Changing a nanobody against a Methanocella DUF3108 protein

The target is a DUF3108 domain-containing protein from Methanocella, possibly a single domain of it.

Target sequence: MLASGCVSGMQGSPYANATPGKKLYDLGNASQWAYAVNMSANETSSEWNMTVHNYAGSPRHMVIHTSGNGMDIIYDVWWNQTTYRVERMHANGSIGDYYQDHDVSPLQIQTLPDTGLNYYFVPFQPIRTVTARGPDGSMANLTVYAATDNQGFTVAYWIHPAVPVPAKILMSTRDFNITMMLTDYKQGPPLPPI

Starting nanobody, numbered sequentially along the chain: QVQLVESGGGLVQAGGSLRLSCAASERIFRNYLMGWFRQAPGKEREFVAAISRRGDLTDYADSVKGRFTISRDNNKNTISLQMNSLKPEDTAVYYCAAFFVFFGTYYDKFVHHWGQGTQVTVSS

Modelled complex:
């Protein structure tokens, strides 16, 4: 069973009976990272950027800046380092003509597969390796891990041995694909609390 | 092929009420969040309301909180929007939508299926 808040804005946690998943990366090893995000659905394609600053503390704190495609939003995400759950999220910024400055609703929080926090219990399986150039210019084998639920929703991660966060993330249904490609990162412990 | 069909729009006096309905195919109804967006003349499409697949969580745009109520009927594969205390600024084409919420955002570019829309006009 794919345990997740990543399908259809999930109601309460499916984790009660889930087998603990493999930890594919460790947020304690990265202070900042960025993704180029592409979403394709039917005949349309949308692109934007996402930058994460990762702060230490209790609760843990991430600052996510989403920009492009009519968005310019900063999310503050406070998450519990023991349960891996998001405790609070705040959105500040704009989408098209509309400005937002409010805490994000529980329904919206359930749909945050991109933080990695909801995937802690997902039983990902290694499905293949691919060869790719790493940050030092050398070639390495990336291991691709994937999980698919009983409704055909797939999440896949490309894990590079020298990179502290996934090099690529795919979220896919029969109706759409979202691809997140790592464009920048800084290795090291989380930033000091703000 | 049309997979979401709205009904219930029309002309109403300010302060009045309307109830919109949207019928969906079983596949869409089971697999997506369902909700409503609207587009006023000269404006971008904006989020109005969403309901979780189980119906236990709802969310609303600030401009409609307390006046609008979204509900779902899993036996009929429908969602409804009860709109009370209507104002002229609620005048718009209302679209039924099936979508996912990504990155904590209700954005029309994340909508995978749209209805054809139904006009709501609120006269002063």
């Amino acid at each position: 069973m794919l345990a997740s808040g990543c399908v259809s804005g999930m109601q309460g946690s499916p984790y009660a009976n889930a087998t603990p998943g493999k930890k594919l990366y460790d947020l304690g090893n990265a202070s900042q990272w960025a993704y180029a995000v592409n979403m394709s659905a039917n005949e349309t394609s949308s692109e934007w950027n996402m930058t994460v600053h990762n702060y230490a503390g209790s609760p843990r704190h991430m600052v996510i800046h989403t920009s492009g495609n009519g968005m310019d939003i900063i999310y503050d995400v406070w998450w519990n380092q023991t349960t891996y759950r998001v405790e609070r999220m705040h959105a500040n910024g704009s989408i098209g003509d509309y400005y937002q400055d409010h805490d994000v609703s529980p329904l919206q929080i359930q749909t945050l597969p991109d933080t990695g926090l909801n995937y802690y219990f997902v039983p990902f399986q290694p499905i293949r390796t691919v060869t790719a150039r790493g940050p030092d210019g050398s070639m390495a084998n990336l291991t691709v891990y994937a999980a698919t639920d009983n409704q055909g929703f797939t999440v896949a991660y490309w894990i590079h041995p020298a990179v502290p966060v996934p090099a690529k993330i795919l979220m896919s249904t029969r109706d759409f694909n979202i691809t997140m490609m790592l464009t920048d990162y800084k290795q090291g412990p989380p930033l000091p609390p703000i | 092929q049309v997979q979401l069909v709205e009904s219930g729009g029309g002309l109403v006096q300010a302060g009045g009420s309307l109830r919109l309905s949207c019928a969906a195919s079983e596949r869409i109804f089971r697999n997506y969040l369902m909700g409503w967006f609207r587009q006023a003349p000269g404006k971008e499409r904006e989020f109005v309301a969403a309901i979780s697949r189980r119906g236990d969580l709802t969310d609303y745009a600030d401009s409609v909180k307390g006046r609008f109520t979204i509900s779902r009927d899993n036996n009929k594969n429908t969602i409804s929007l009860q709109m009370n205390s209507l104002k002229p600024e609620d005048t718009a084409v209302y679209y039924c939508a099936a979508f996912f919420v990504f990155f904590g955002t209700y954005y029309d570019k994340f909508v995978h299926h749209w209805g054809q829309g139904t006009q709501v006009t609120v006269s002063s």

Every structure here is predicted, and every statement about binding is computed from those structures rather than measured.

Round 1. R30S and V101F together come out far ahead of the starting design in the prediction and become the running best. In CDR3, Val101 lay against target Gln108 and Thr111; the larger Phe101 keeps Thr111 and reaches Met39, Leu112, Pro113 and Ile178, a hydrophobic patch that plausibly suits a ring. In CDR1, Ser30 rests on target Gln151, which Arg30 only grazed. The pose also shifts, so neither change can claim the gain alone.

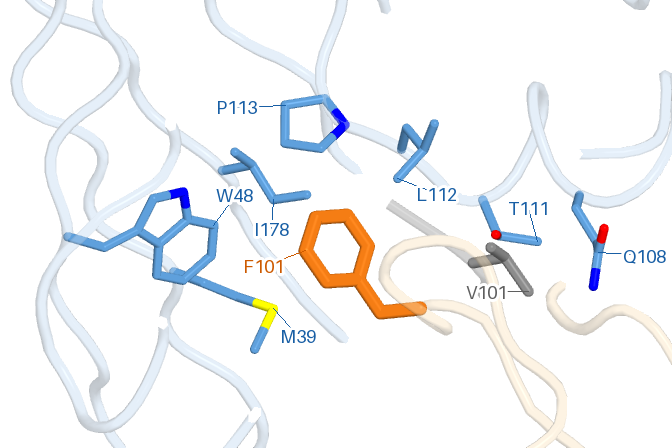
V101F beside target Met39, Thr111, Leu112, Pro113 and Ile178, with the old side chain gray, the new one orange and target residues blue. Dashes in these pictures mark polar contacts in a single prediction; the description keeps to bonds found in a majority of the models.

Round 2. I51K with F103N is predicted to diminish binding greatly, so the running best stands. CDR2 position 51 hardly meets the target either way. In CDR3, Phe103 sat against target Trp48, Met71 and Ile95. Asn103 gains a backbone hydrogen bond to target Thr111 but loses Ile95, and its small polar amide probably suits these greasy neighbors poorly.

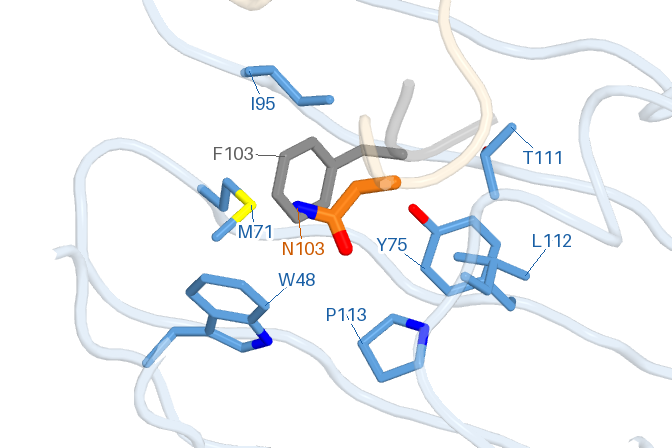
F103N among target Trp48, Met71, Tyr75 and Ile95.

Round 3. For F29Y plus L57R, the predicted effect is negative, and both are dropped. CDR1 position 29 gives up only a faint touch on target Gln151. In CDR2, Arg57 keeps the packing Leu57 had on target Pro106 and Leu107 but brings a positive charge near target Arg85, so repulsion may contribute.

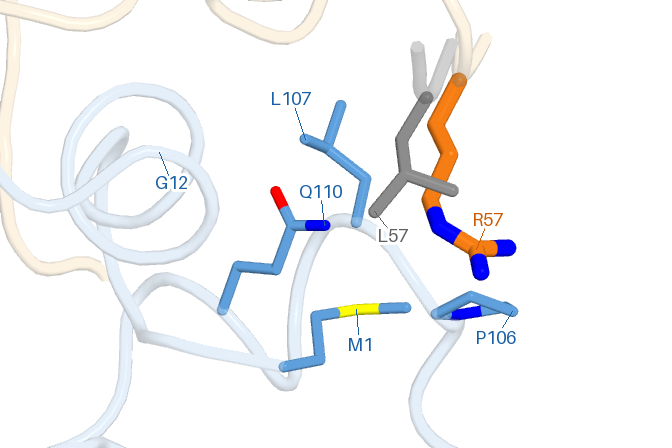
L57R near target Pro106, Leu107 and Gln110.

Round 4. F103L and G104D, neighbors in CDR3, come out far behind in the prediction and are discarded. The pose shifts, and Leu103 leaves target Trp48, Met71 and Ile95 for Met1, Tyr75 and Leu112. Asp104 loses the backbone hydrogen bond from Gly104 to target His102 and lies against target Ala91 and Val104, unpromising company for a charge.

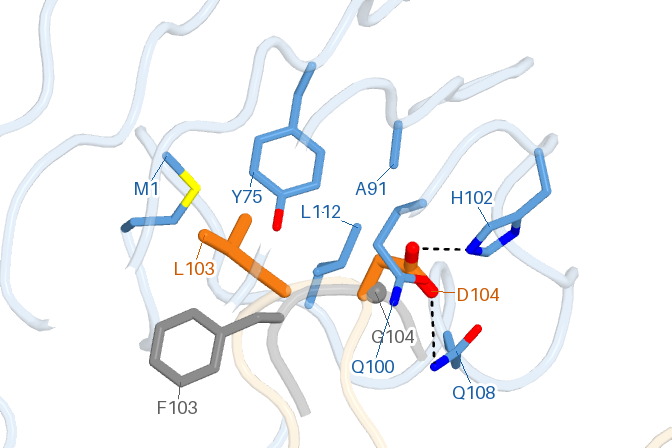
F103L and G104D with target Met1, Tyr75, Ala91, His102 and Leu112.

Round 5. R53W with G104A is predicted to diminish binding, leaving the running best unchanged. In CDR2, Arg53 made a salt bridge to target Asp149 and a hydrogen bond to Gln151; Trp53 trades these for packing on Cys6. Ala104 touches target Val104 and Leu112, and its backbone bonds to Gln108 instead of His102. The lost charge pair is one likely cost.

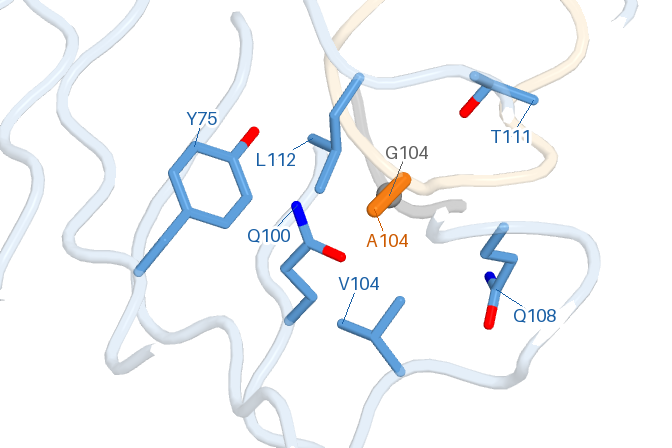
G104A beside target Val104, Gln108 and Leu112.

Round 6. The predicted effect of S30R and Y106R is strongly negative, and neither is kept. Restored Arg30 again only skims target Gln151. In CDR3, Tyr106 lay on target Gln108, whereas Arg106 turns to Tyr98. As the pose shifts, binder Phe101 loses target Met39 and binder Phe103 loses target Met71, suggesting a less well seated loop.

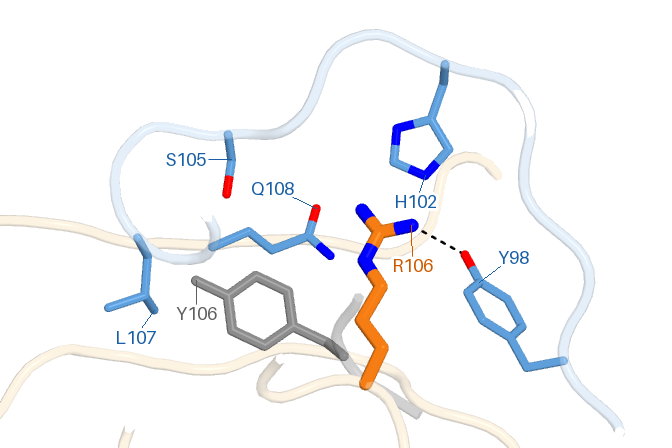
Y106R with target Tyr98 and Gln108.

Round 7. D59Y and F101L come out far behind in the prediction and are set aside. Asp59 in CDR2 had hydrogen-bonded to target Ser105, while Phe101 covered the hydrophobic patch. The variant cannot be placed on the target with confidence, so there are no reliable new contacts to explain the result.

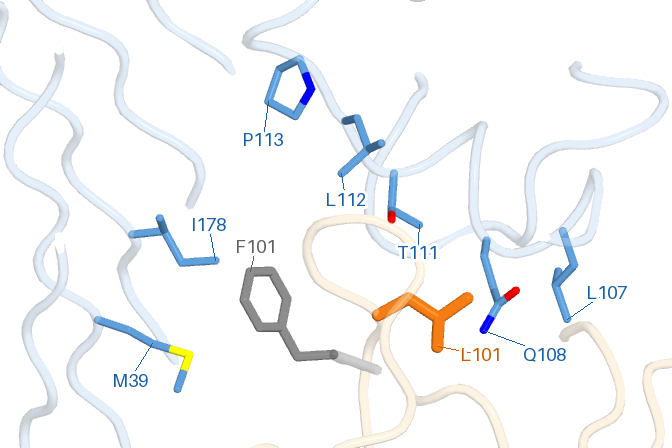
F101L with target Met39, Thr111, Leu112, Pro113 and Ile178.

Round 8. E26D plus R53Y is predicted to diminish binding, and the running best holds. In CDR1, Glu26 formed a salt bridge with target Arg174; Asp26 has the same charge but makes no lasting contact, perhaps because it is shorter. Tyr53 touches target Met1, giving up the bonds Arg53 made to Asp149 and Gln151. Either loss could matter.

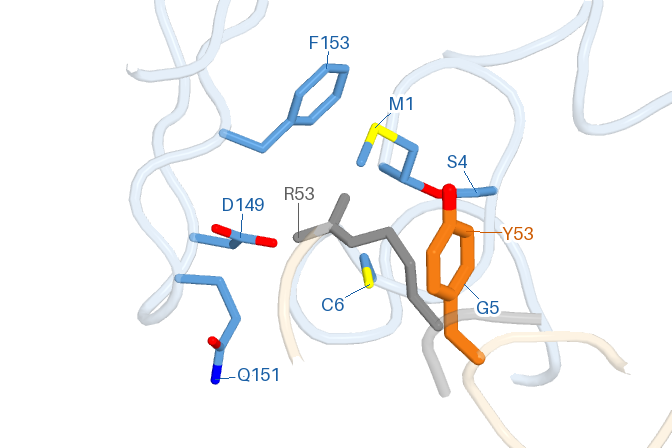
R53Y near target Met1, Asp149 and Gln151.

Round 9. With R54S and F102Y the predicted effect is negative, so neither is carried forward. Arg54 in CDR2 merely brushed target Ser13 and Pro14, and Ser54 has no steady partner. In CDR3, both rings at 102 only graze target Thr111. Binder Phe100 loses target Phe153, but the contacts offer little explanation.

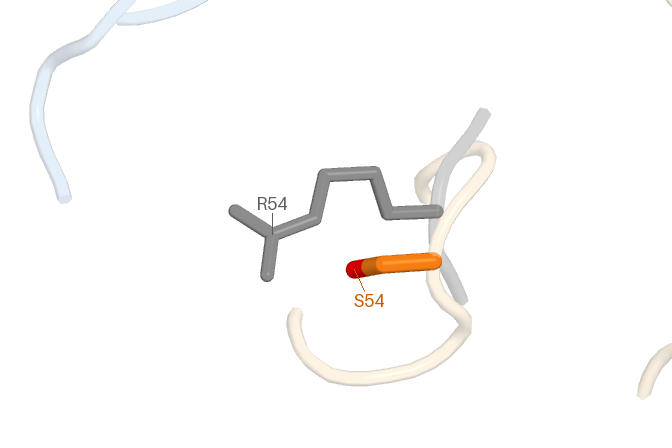
R54S, with the old binder laid onto the new pose and no target residue close enough to draw.

Round 10. D59N and F101L are predicted to diminish binding sharply and are dropped. Asn59 keeps the hydrogen bond to target Ser105 and adds one to Gln108. In a shifted pose, Leu101 reaches only target Gln108 and Thr111, much as the original valine did. Leucine seems unable to span the hydrophobic patch, although both of its appearances also alter binder position 59.

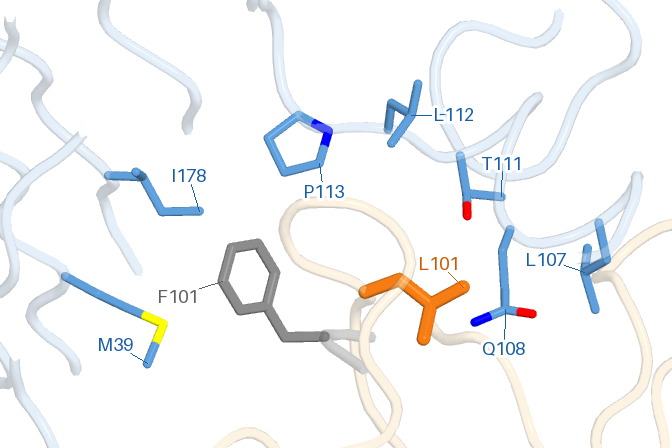
F101L beside target Met39, Gln108, Thr111 and Ile178.

Round 11. F29Y and F102L come out ahead in the prediction, giving a new running best. Tyr29 again has no steady target contact. Where Phe102 barely met the target, Leu102 packs on Thr111, and the backbones of binder residues 102 and 103 both hydrogen-bond to that residue's backbone. The smaller side chain may let CDR3 settle closer, though the two changes are not tested separately.

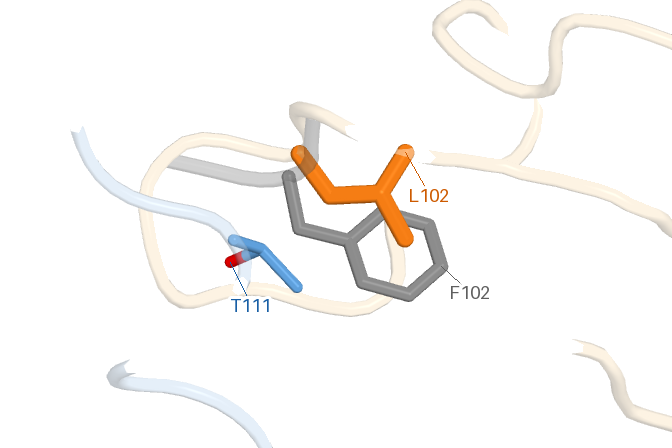
F102L beside target Thr111.

Round 12. The predicted effect of L102F with Y107F is negative, so Leu102 and Tyr107 stay. Phe107 in CDR3 keeps the tyrosine's contact with target Tyr98 and adds Ile95. With phenylalanine back at 102, however, the hydrogen bonds from the backbone of binder residues 102 to 104 to target Thr111 disappear. This supports the idea that a ring there holds the loop away.

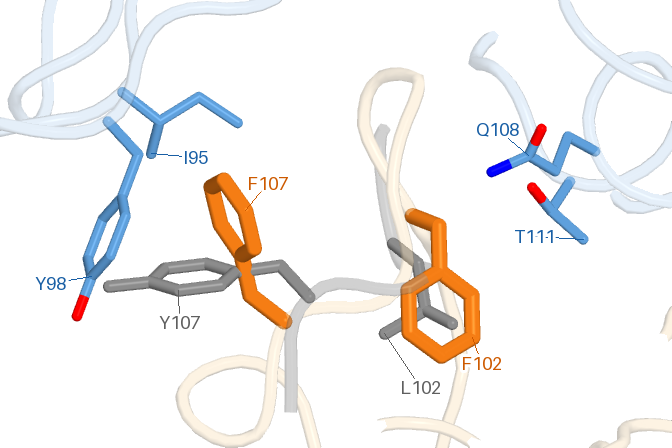
Y107F and L102F with target Ile95, Tyr98, Gln108 and Thr111.

Round 13. Y32M and L57Y come out far behind in the prediction and are not retained. Tyr32 in CDR1 hydrogen-bonded to target Asp175; methionine lacks the hydroxyl and finds no stable partner. Tyr57 bonds to target Gln108 but abandons Gln11, Pro106 and Leu107. The nanobody adopts a different pose, making the cause hard to assign.

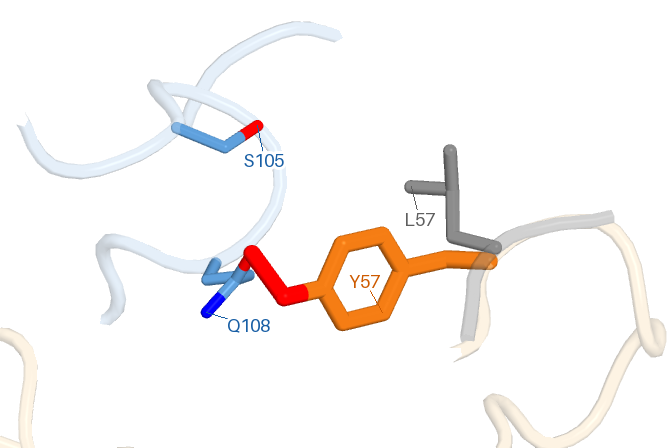
L57Y near target Ser105 and Gln108, with the old binder laid onto the new pose.

Round 14. L57K with F101V is predicted to diminish binding greatly, and the running best remains. Lys57 holds target Leu107 and meets Gln110 but loses Gln11 and Pro106. As the pose shifts, Val101 touches only target Gln108, surrendering Met39, Thr111, Leu112, Met171 and Ile178. Like leucine, valine appears too small for this patch.

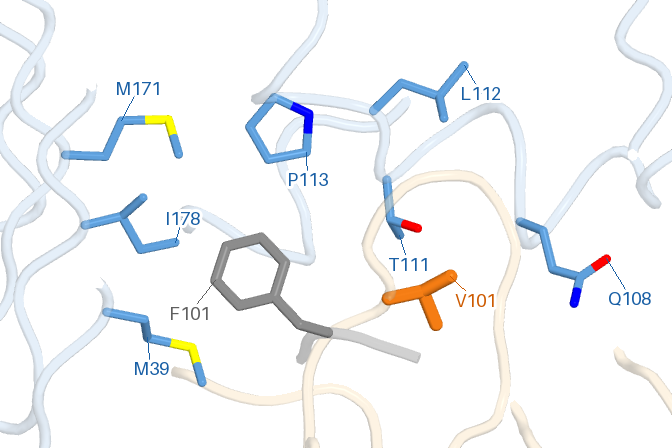
F101V with target Met39, Gln108, Leu112, Met171 and Ile178.

Round 15. R54W and F110L are predicted to boost binding and become the running best. Arg54 only skirted target Cys6, Met10 and Ser13, whereas Trp54 packs on Val7, Met10 and Asp149. Its broad ring plausibly makes use of hydrophobic surface near the target's N-terminus. In CDR3, Leu110 retains the contact Phe110 had with target Ile95. The new packing points toward Trp54, but the gain belongs to the pair.

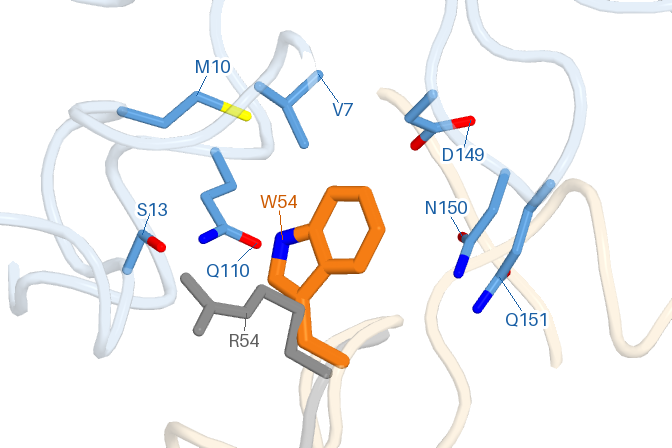
R54W against target Val7, Met10 and Asp149.

The round 15 design is the best overall, carrying F29Y, R30S, R54W, V101F, F102L and F110L. It comes out far ahead of the start in the prediction, with a confidently modelled interface.

Final sequence: QVQLVESGGGLVQAGGSLRLSCAASERIYSNYLMGWFRQAPGKEREFVAAISRWGDLTDYADSVKGRFTISRDNNKNTISLQMNSLKPEDTAVYYCAAFFFLFGTYYDKLVHHWGQGTQVTVSS

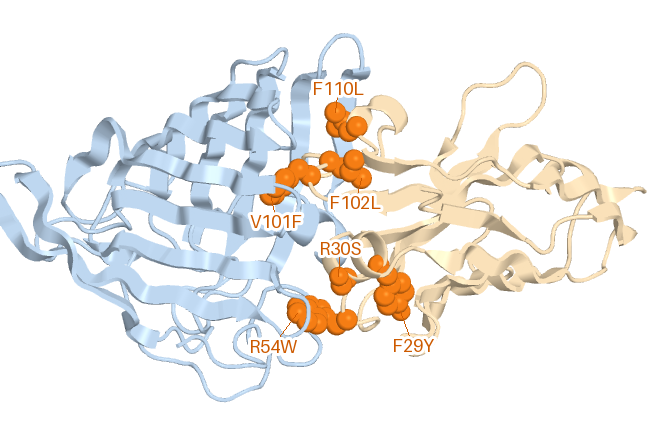
The whole final complex, with the target pale blue, the binder pale orange and side chains that differ from the start as orange spheres.

Although changes always come in pairs, the predictions consistently favor a hydrophobic CDR3. Binder Phe101 covers target Met39, Leu112, Pro113, Met171, Phe176 and Ile178, while binder Phe103 meets target Trp48, Met71 and Ile95. Between these rings the predictions favor leucine at 102, followed by glycine at 104, with the loop's backbone bonded to target Thr111.

In CDR2, they favor Trp54 against target Val7 and Met10, and Leu57 against target Pro106 and Leu107. The favored designs also keep binder Arg53 and a polar rim, where binder Glu26 and Ser30 bond to target Arg174, binder Tyr32 to target Asp175, and binder Asp59 to target Ser105.

The predictions argue for avoiding smaller side chains at binder positions 101 and 103, rings at 53 and 102, any side chain at 104, and a positive charge or bulky ring at 57.